# Side-chain swaps in a minibinder against L-ectoine synthase

The target is L-ectoine synthase from Mycobacteriales.

Target sequence: MIVRTTAEITGTDREVADPKGNWVSKRIVLGGDMVGFSFHETTIKAGSINEFHYANHVEAVWLIEGSGTLLDRETGKTYPLGPGSMYLLNGNERHTVSVDEQMRMLCVFNPPVVGTEVHDENGVYPLVEVPAPAPEGELAGRQRA

Starting binder: MTEEDKAEIARLKELKDEALSNGDDELAFEAYKAFLKVIKEGKLSPRERVKYNNAFYSPKRRR

Folding the sequences together gives this model.
């Protein structure tokens, strides 16, 4: 049995901040826990617009607090988000989260995130390099190394 | 996925299981990270990655 609180992990290497300052991820379960998934609490600032692409993971999200809009960038469809909203990225969909009221959400990843290596070989990005001259999408740089 | 990739996955699962049985948690995690790299580079669909990842934790079925 493992028990962790957000208070215990705040200020540790399980707390990862967006380089742009838009979100904070508190990694409650990581790949090193050897259970085959990771489980995170993420807070996203009001007024932010966040482009995500989890090329190597299926992600399920449960919104606890806040409000905004989810854009599926594969189809152009939009969905309102509020408390109790769930979305499942089972197709590696590029997506945008636009935040009206600060969001707090739970995120499950399979395969898991492996801790502080979030910006390495696992392909986890807080944001796809929108302005980057990189190859086709987020995966290209990682897969071509 | 190539046949070489599938063979490497099988090797890494055995290495992980042996490491865990020996109490070598660091080696088990290194084996798992190596496995995650193989399925990342394998050009798999999201469903296929979940399938391989789940199988990495599953006990081998016999019969």
């Amino acid at each position: 049995m493992i028990v962790r609180t957000t208070a215990e992990i705040t200020g540790t290497d399980r707390e990862v901040a967006d380089p742009k300052g838009n979100w904070v991820s508190k990694r409650i379960v990581l790949g090193g826990d050897m259970v085959g998934f990771s489980f995170h609490e993420t807070t996203i600032k009001a007024g932010s617009i966040n482009e995500f692409h989890y090329a190597n993971h299926v992600e399920a999200v449960w919104l606890i607090e806040g409000s905004g809009t989810l854009l599926d960038r594969e189809t152009g469809k939009t969905y309102p988000l509020g408390p109790g909203s769930m979305y499942l990225l089972n197709g590696n969909e590029r997506h945008t989260v636009s935040v009206d009221e600060q969001m707090r959400m739970l995120c499950v990843f399979n395969p898991p995130v492996v801790g502080t290596e979030v910006h390495d070989e696992n392909g986890v990005y807080p944001l796809v390099e929108v302005p980057a001259p990189a190859p086709e999408g987020e995966l290209a740089g990682r897969q071509r190394a | 996925m190539t046949e070489e990739d599938k063979a490497e996955i099988a090797r890494l699962k055995e290495l992980k299981d042996e490491a865990l049985s020996n109490g070598d948690d660091e080696l088990a995690f290194e084996a798992y990270k190596a496995f995650l790299k193989v399925i990342k580079e394998g050009k798999l669909s999201p469903r296929e990655r979940v399938k391989y990842n789940n199988a990495f934790y599953s006990p081998k079925r016999r019969r």

All structures and binding outcomes here are computed predictions, and none has been measured experimentally.

## The binder's second and third helices

The first design carries N53I+Y57Q in helix 3. Binder Asn53 hydrogen-bonds to target Asn110 and the Gly36 backbone and lies against Pro111, while binder Tyr57 covers target Met34, Val35 and Gly36. The pair is predicted to weaken binding greatly relative to the starting binder, which remains the best design so far. No reliable pose emerges. Isoleucine's side chain cannot hydrogen-bond and glutamine offers less nonpolar surface than tyrosine, so either could be responsible.

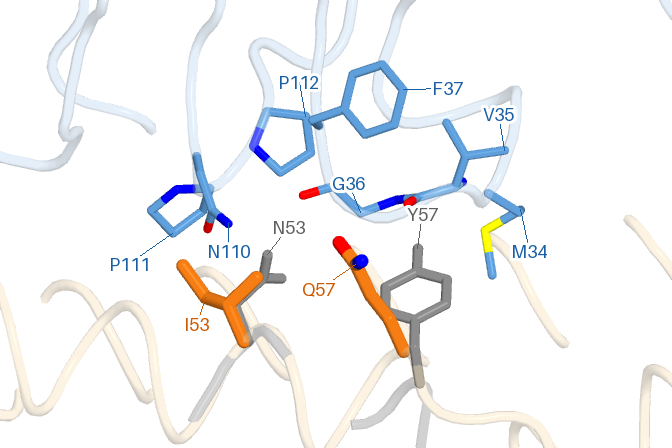
N53I+Y57Q overlaid on the earlier pose near target Met34, Gly36 and Asn110, with old side chains gray, new ones orange and target residues blue. Here and below, any dashes link polar atoms that lie close in one sampled model; the text goes by what most predictions agree on, which may be fewer bonds.

F29K+N53Y changes Asn53 again, along with Phe29 in helix 2, whose ring contacts target Gly31, Gly32, Met34 and Val114. The binder bearing these swaps is predicted to engage the target far less tightly than the best design so far. Its placement is uncertain. Lysine brings charge to a nonpolar patch, and tyrosine may be too large for asparagine's hydrogen-bonding site.

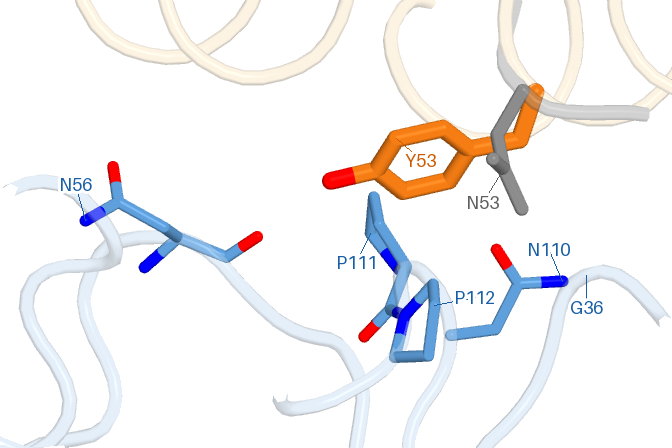
N53Y overlaid on the earlier pose near target Gly36, Asn110 and Pro111.

In K33E+K40E+P46F+V50W, binder Lys33 starts with no steady contact, and Lys40 touches target Asn56. Binder Pro46 rests on the target's Asn90–Asn92 loop, and Val50 on its strand residues Val58 and Asn110. The change is predicted to hurt binding badly, leaving no dependable pose. Two large rings may crowd the surface, although the charge reversals could also contribute.

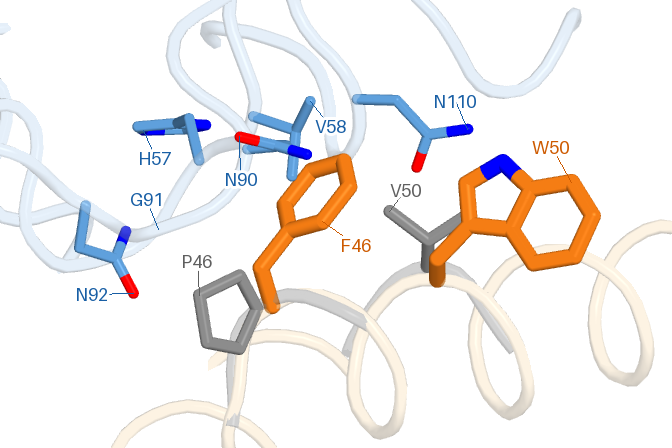
P46F+V50W overlaid on the earlier pose near target Val58, Asn90–Asn92 and Asn110.

F29K+A55L replaces the ring beside target Met34 and enlarges binder Ala55, which has no lasting contact. These swaps are predicted to weaken binding greatly, and the binder cannot be placed with confidence. Lys29 is common to two poor designs, which suggests, without isolating the cause, that this patch prefers a nonpolar partner.

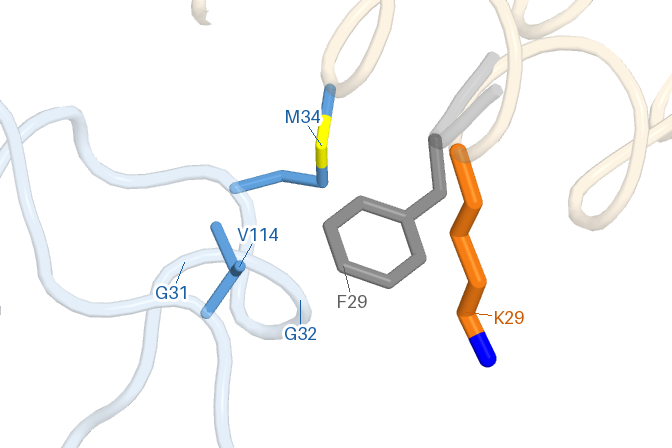
F29K overlaid on the earlier pose near target Gly31, Gly32, Met34 and Val114.

F29E+P46Q alters the same ring and the proline on the target's Asn90–Asn92 loop. This binder is predicted to engage the target less tightly than the best design so far. In a shifted pose, binder Gln46 hydrogen-bonds to the backbone of target Tyr54, His57 and Asn92, but Glu29 retains only target Gly32. Binder Arg49 loses its hydrogen bond to the target Ala55 backbone. The new bonds, and some added contacts along helix 2, apparently do not offset these losses.

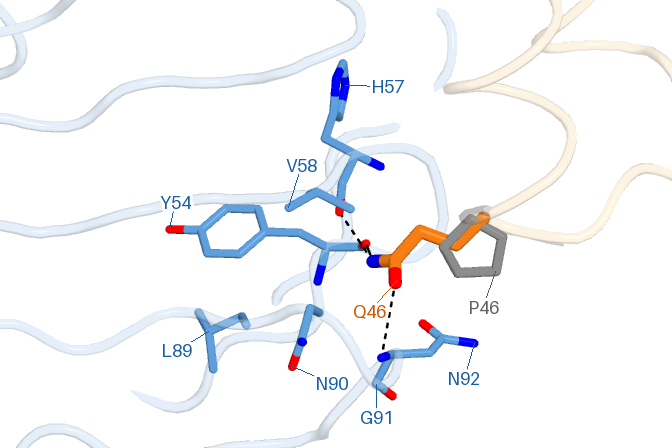
P46Q near target Tyr54, His57 and Asn92, with the old binder overlaid on the new pose.

## The surface around target Pro111 and Val58

L36K+V50P replaces binder Leu36, which lies on target Pro111, and Val50, which meets target Val58 and Asn110. The change is predicted to hurt binding severely, and no trustworthy pose results. Proline may distort helix 3, while lysine puts a charge where a nonpolar contact had been.

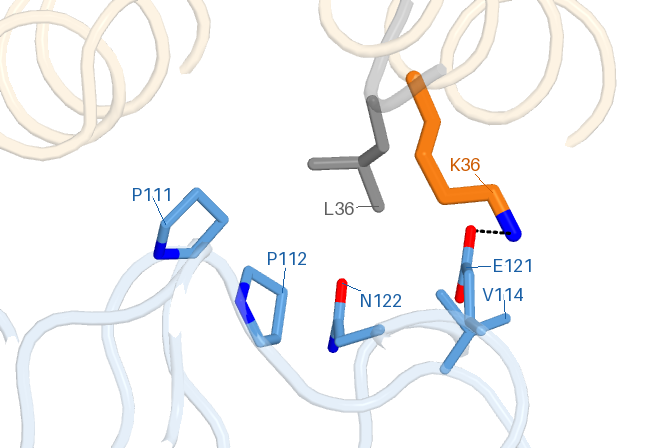
L36K near target Pro111, Pro112 and Val114.

K16V+L36V shortens two binder side chains: Lys16 in helix 1, which touches target Met34, and Leu36 on target Pro111. The pair is predicted to weaken binding greatly, with the binder's position unresolved. Valine may not reach either partner, and its branching close to the backbone is less favorable in helices.

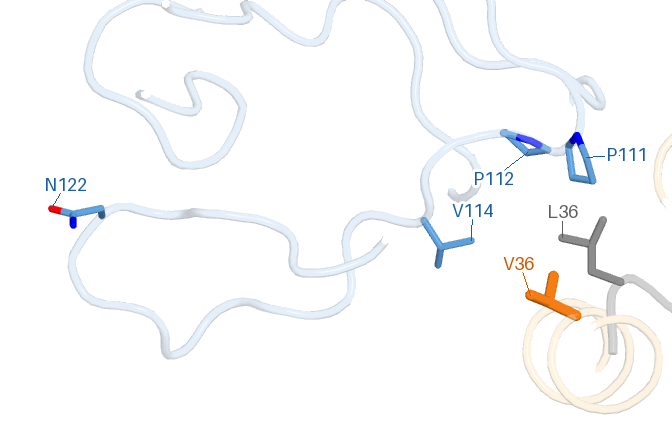
L36V near target Pro111, Pro112 and Val114.

F29L+K40R+P46R+V50I changes the binder's contacts with target Met34, Asn56, the Asn90–Asn92 loop and Val58, respectively. The resulting binder is predicted to engage the target far less tightly than the best design so far. There is no reliable pose to explain why. Three swaps are conservative and Arg46 is the largest chemical departure, but their effects cannot be separated.

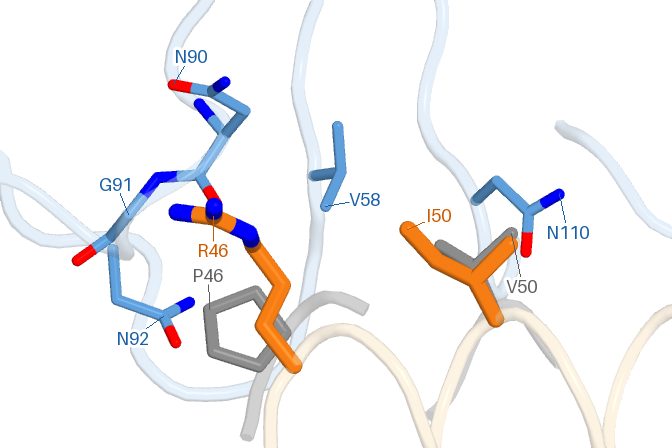
P46R+V50I overlaid on the earlier pose near target Val58, Asn90–Asn92 and Asn110.

## The two ends of helix 3

P46L+Y57I replaces the binder proline on target Asn90–Asn92 and the tyrosine on target Met34–Gly36. The change is predicted to help binding greatly, and this becomes the best design so far. Binder Leu46 reaches target Asn56, His57, Val58 and Asn90, while Ile57 keeps the tyrosine's partners. Binder Tyr32 gains target Gly31, Leu36 moves onto target Pro112, and Arg49 loses its backbone hydrogen bond. Nonpolar side chains of moderate size plausibly fit both sites well, though neither swap is tested alone.

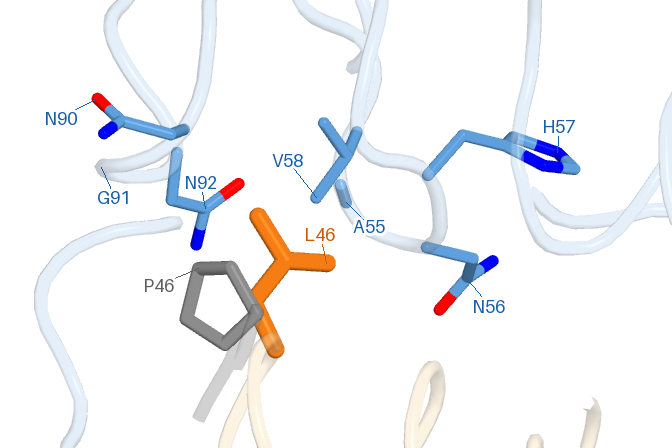
P46L near target Asn56, His57, Val58 and Asn90.

Building on that design, L36I+L46Y+R49K+N53H alters binder Leu36 on target Pro112, Leu46 by target Val58, Arg49 on target Asn56 and Pro111, and the hydrogen-bonding Asn53. The combination is predicted to weaken binding greatly and gives no credible pose. Histidine may not reproduce asparagine's bonding geometry, and tyrosine may overfill the leucine site.

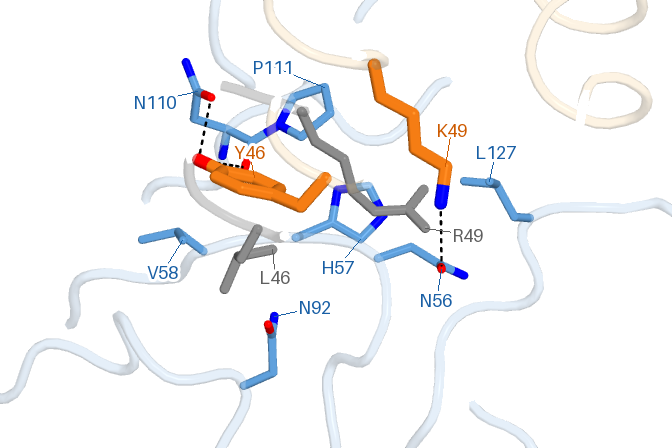
L46Y+R49K near target Asn56, His57, Val58 and Pro111.

K40E+L46P+Y52R+I57Y restores the original residues where binder Leu46 meets target Val58 and Ile57 meets target Met34. It also changes Lys40, which now only grazes target Asn56 and Glu121, and Tyr52, which has no steady contact. This binder is predicted to engage the target less tightly than the best design so far. Binder Glu40 hydrogen-bonds to target Asn56 and Tyr57 to the target Gly36 backbone, but Pro46 touches only target Asn90–Asn92. Arg52 stays off the target. Again, added hydrogen bonds do not seem to compensate for lost packing.

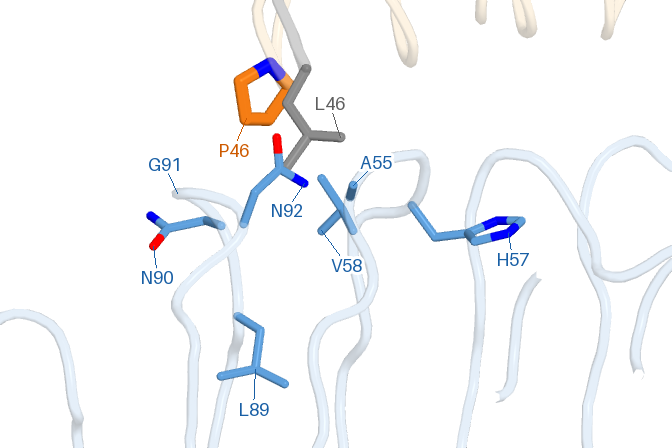
L46P near target His57, Val58 and Asn90–Asn92.

K33E+I39M+K40G+I57T involves binder Lys33, which has no stable partner, Ile39 and Lys40, which brush target Pro111 and Asn56 respectively, and Ile57 on target Met34–Gly36. The change is predicted to hurt binding badly. The pose shifts, binder Thr57 keeps only target Gly36, and Met39 and Gly40 make no steady contact. Binder Phe29 loses target Val114, and Leu36 loses target Pro112. Threonine may be too small and polar to cover Met34 and Val35, and glycine may loosen helix 2.

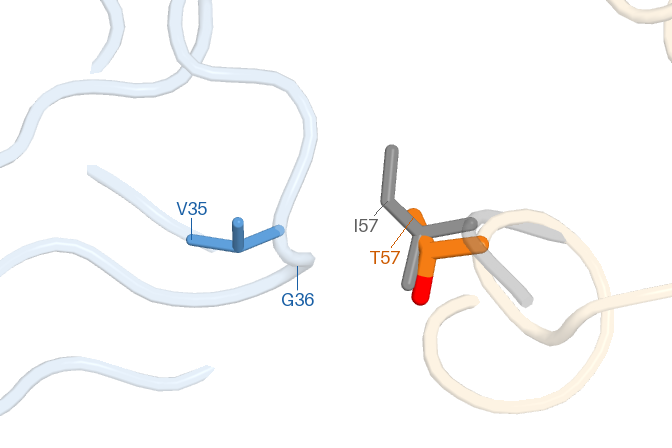
I57T near target Val35 and Gly36, with the old binder overlaid on the new pose.

L46P+V50W replaces the two binder residues that contact target Val58. The pair is predicted to weaken binding greatly. Binder Pro46 touches only target Asn92 and Trp50 only target Asn110, so neither covers Val58. The bulky tryptophan may hold this end of the helix away from the surface.

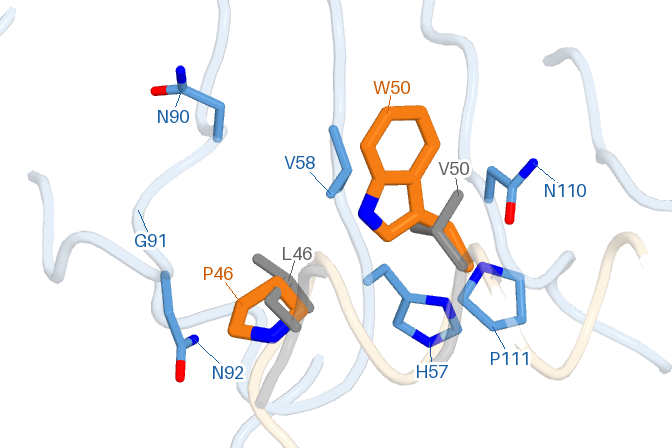
L46P+V50W near target Val58, Asn92 and Asn110.

K33G+L36Y+L46R+I57H changes the noncontacting binder Lys33, together with Leu36 on target Pro112, Leu46 by target Val58 and Ile57 on target Met34–Gly36. This binder is predicted to engage the target far less tightly than the best design so far, and no pose is convincing. Three aliphatic contacts become more polar at once, which probably suits these surfaces poorly.

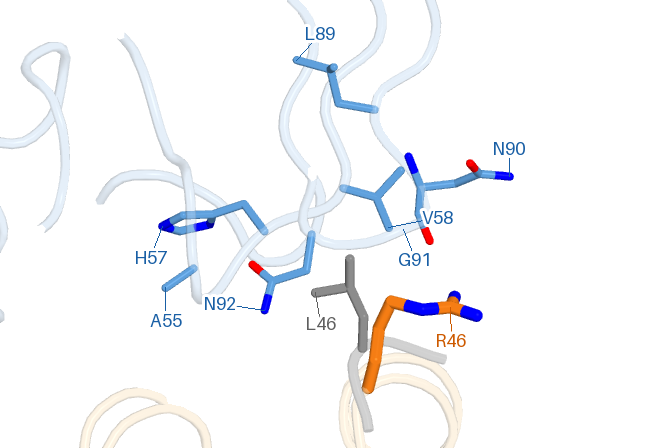
L46R overlaid on the earlier pose near target His57, Val58 and Asn90.

## Helix 2 and the neighboring loop

K33H+L36F changes binder Lys33, still without a steady partner, and Leu36, which rests on target Pro112. The change is predicted to hurt binding. Binder Phe36 spreads across target Pro111, Pro112, Val114, Leu127 and Val128, while His33 skims target Val114. The contacts do not explain the decline, and a broader footprint alone does not ensure a better design.

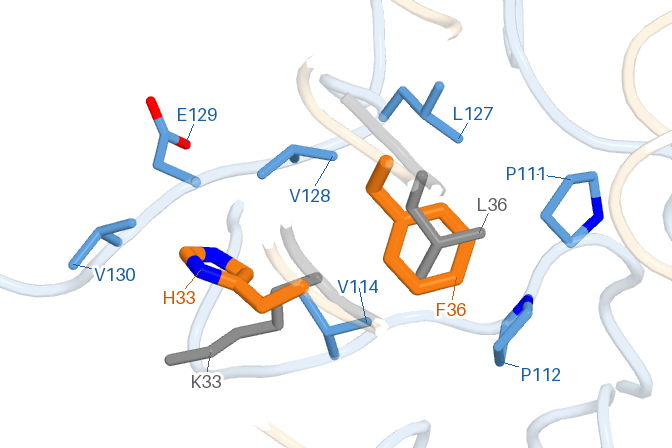
K33H+L36F near target Pro111, Pro112, Val114, Leu127 and Val128.

K40M+E41D+K43V+R49L replaces binder Lys40, which grazes target Asn56 and Glu121, and Arg49, which lies on target Asn56 and Pro111. Binder Glu41 and the loop residue Lys43 have no lasting contacts. These swaps are predicted to improve binding, and all four are kept. The pose shifts, with binder Met40 packing against target Asn56, Pro111 and Leu127, and Leu49 keeping the arginine's partners. Asp41 and Val43 stay off the target, and Leu36 loses target Pro112. Uncharged side chains plausibly suit the surface around Pro111 better, though no single swap can be credited.

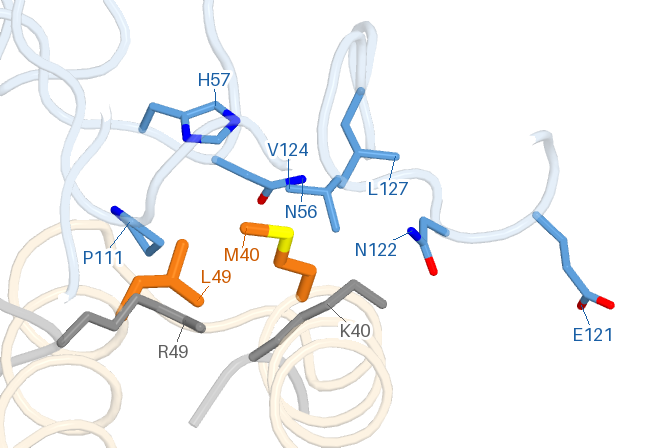
K40M+R49L near target Asn56, Pro111 and Leu127.

## The whole interface

The best design overall carries K40M+E41D+K43V+P46L+R49L+Y57I. It has a confidently modelled interface and is predicted to bind far better than the starting binder.

Final binder: MTEEDKAEIARLKELKDEALSNGDDELAFEAYKAFLKVIMDGVLSLRELVKYNNAFISPKRRR

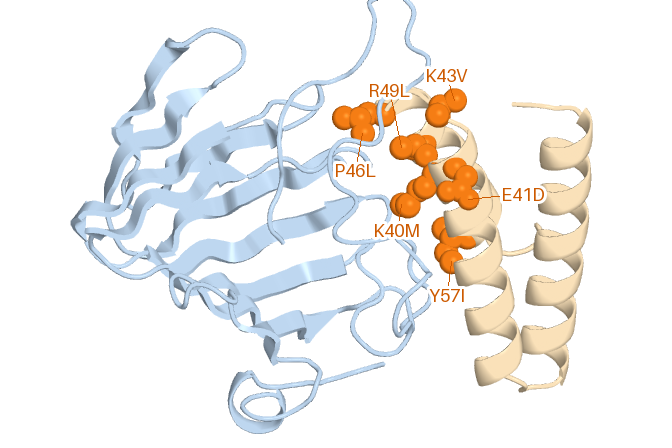
The final complex, with the target pale blue, the binder pale orange and side chains that differ from the start as orange spheres.

The predictions favor mostly nonpolar packing around a small polar center. Binder Asn53 and Asn54 hydrogen-bond to target Asn110, and Asn53 also bonds to the target Gly36 backbone. Every design replacing Asn53 fares far worse, though always alongside other swaps.

Around this center, the models favor medium aliphatic binder side chains: Leu46 and Val50 over target Val58, Met40 and Leu49 by target Asn56 and Pro111, and Ile57 on target Met34–Gly36. The aromatic binder residues Phe29 and Tyr32, along with Lys16, also cover target Met34. Leu36 is worth retaining despite its lack of steady final contacts, since no design replacing it improves.

The predictions disfavor charge at binder position 29, large rings at 46 and 50, arginine at 46, proline at 50, and glutamine, threonine or histidine at 57. They also argue against trading packing for extra hydrogen bonds. Because every design combines swaps, these preferences are inferences about individual positions.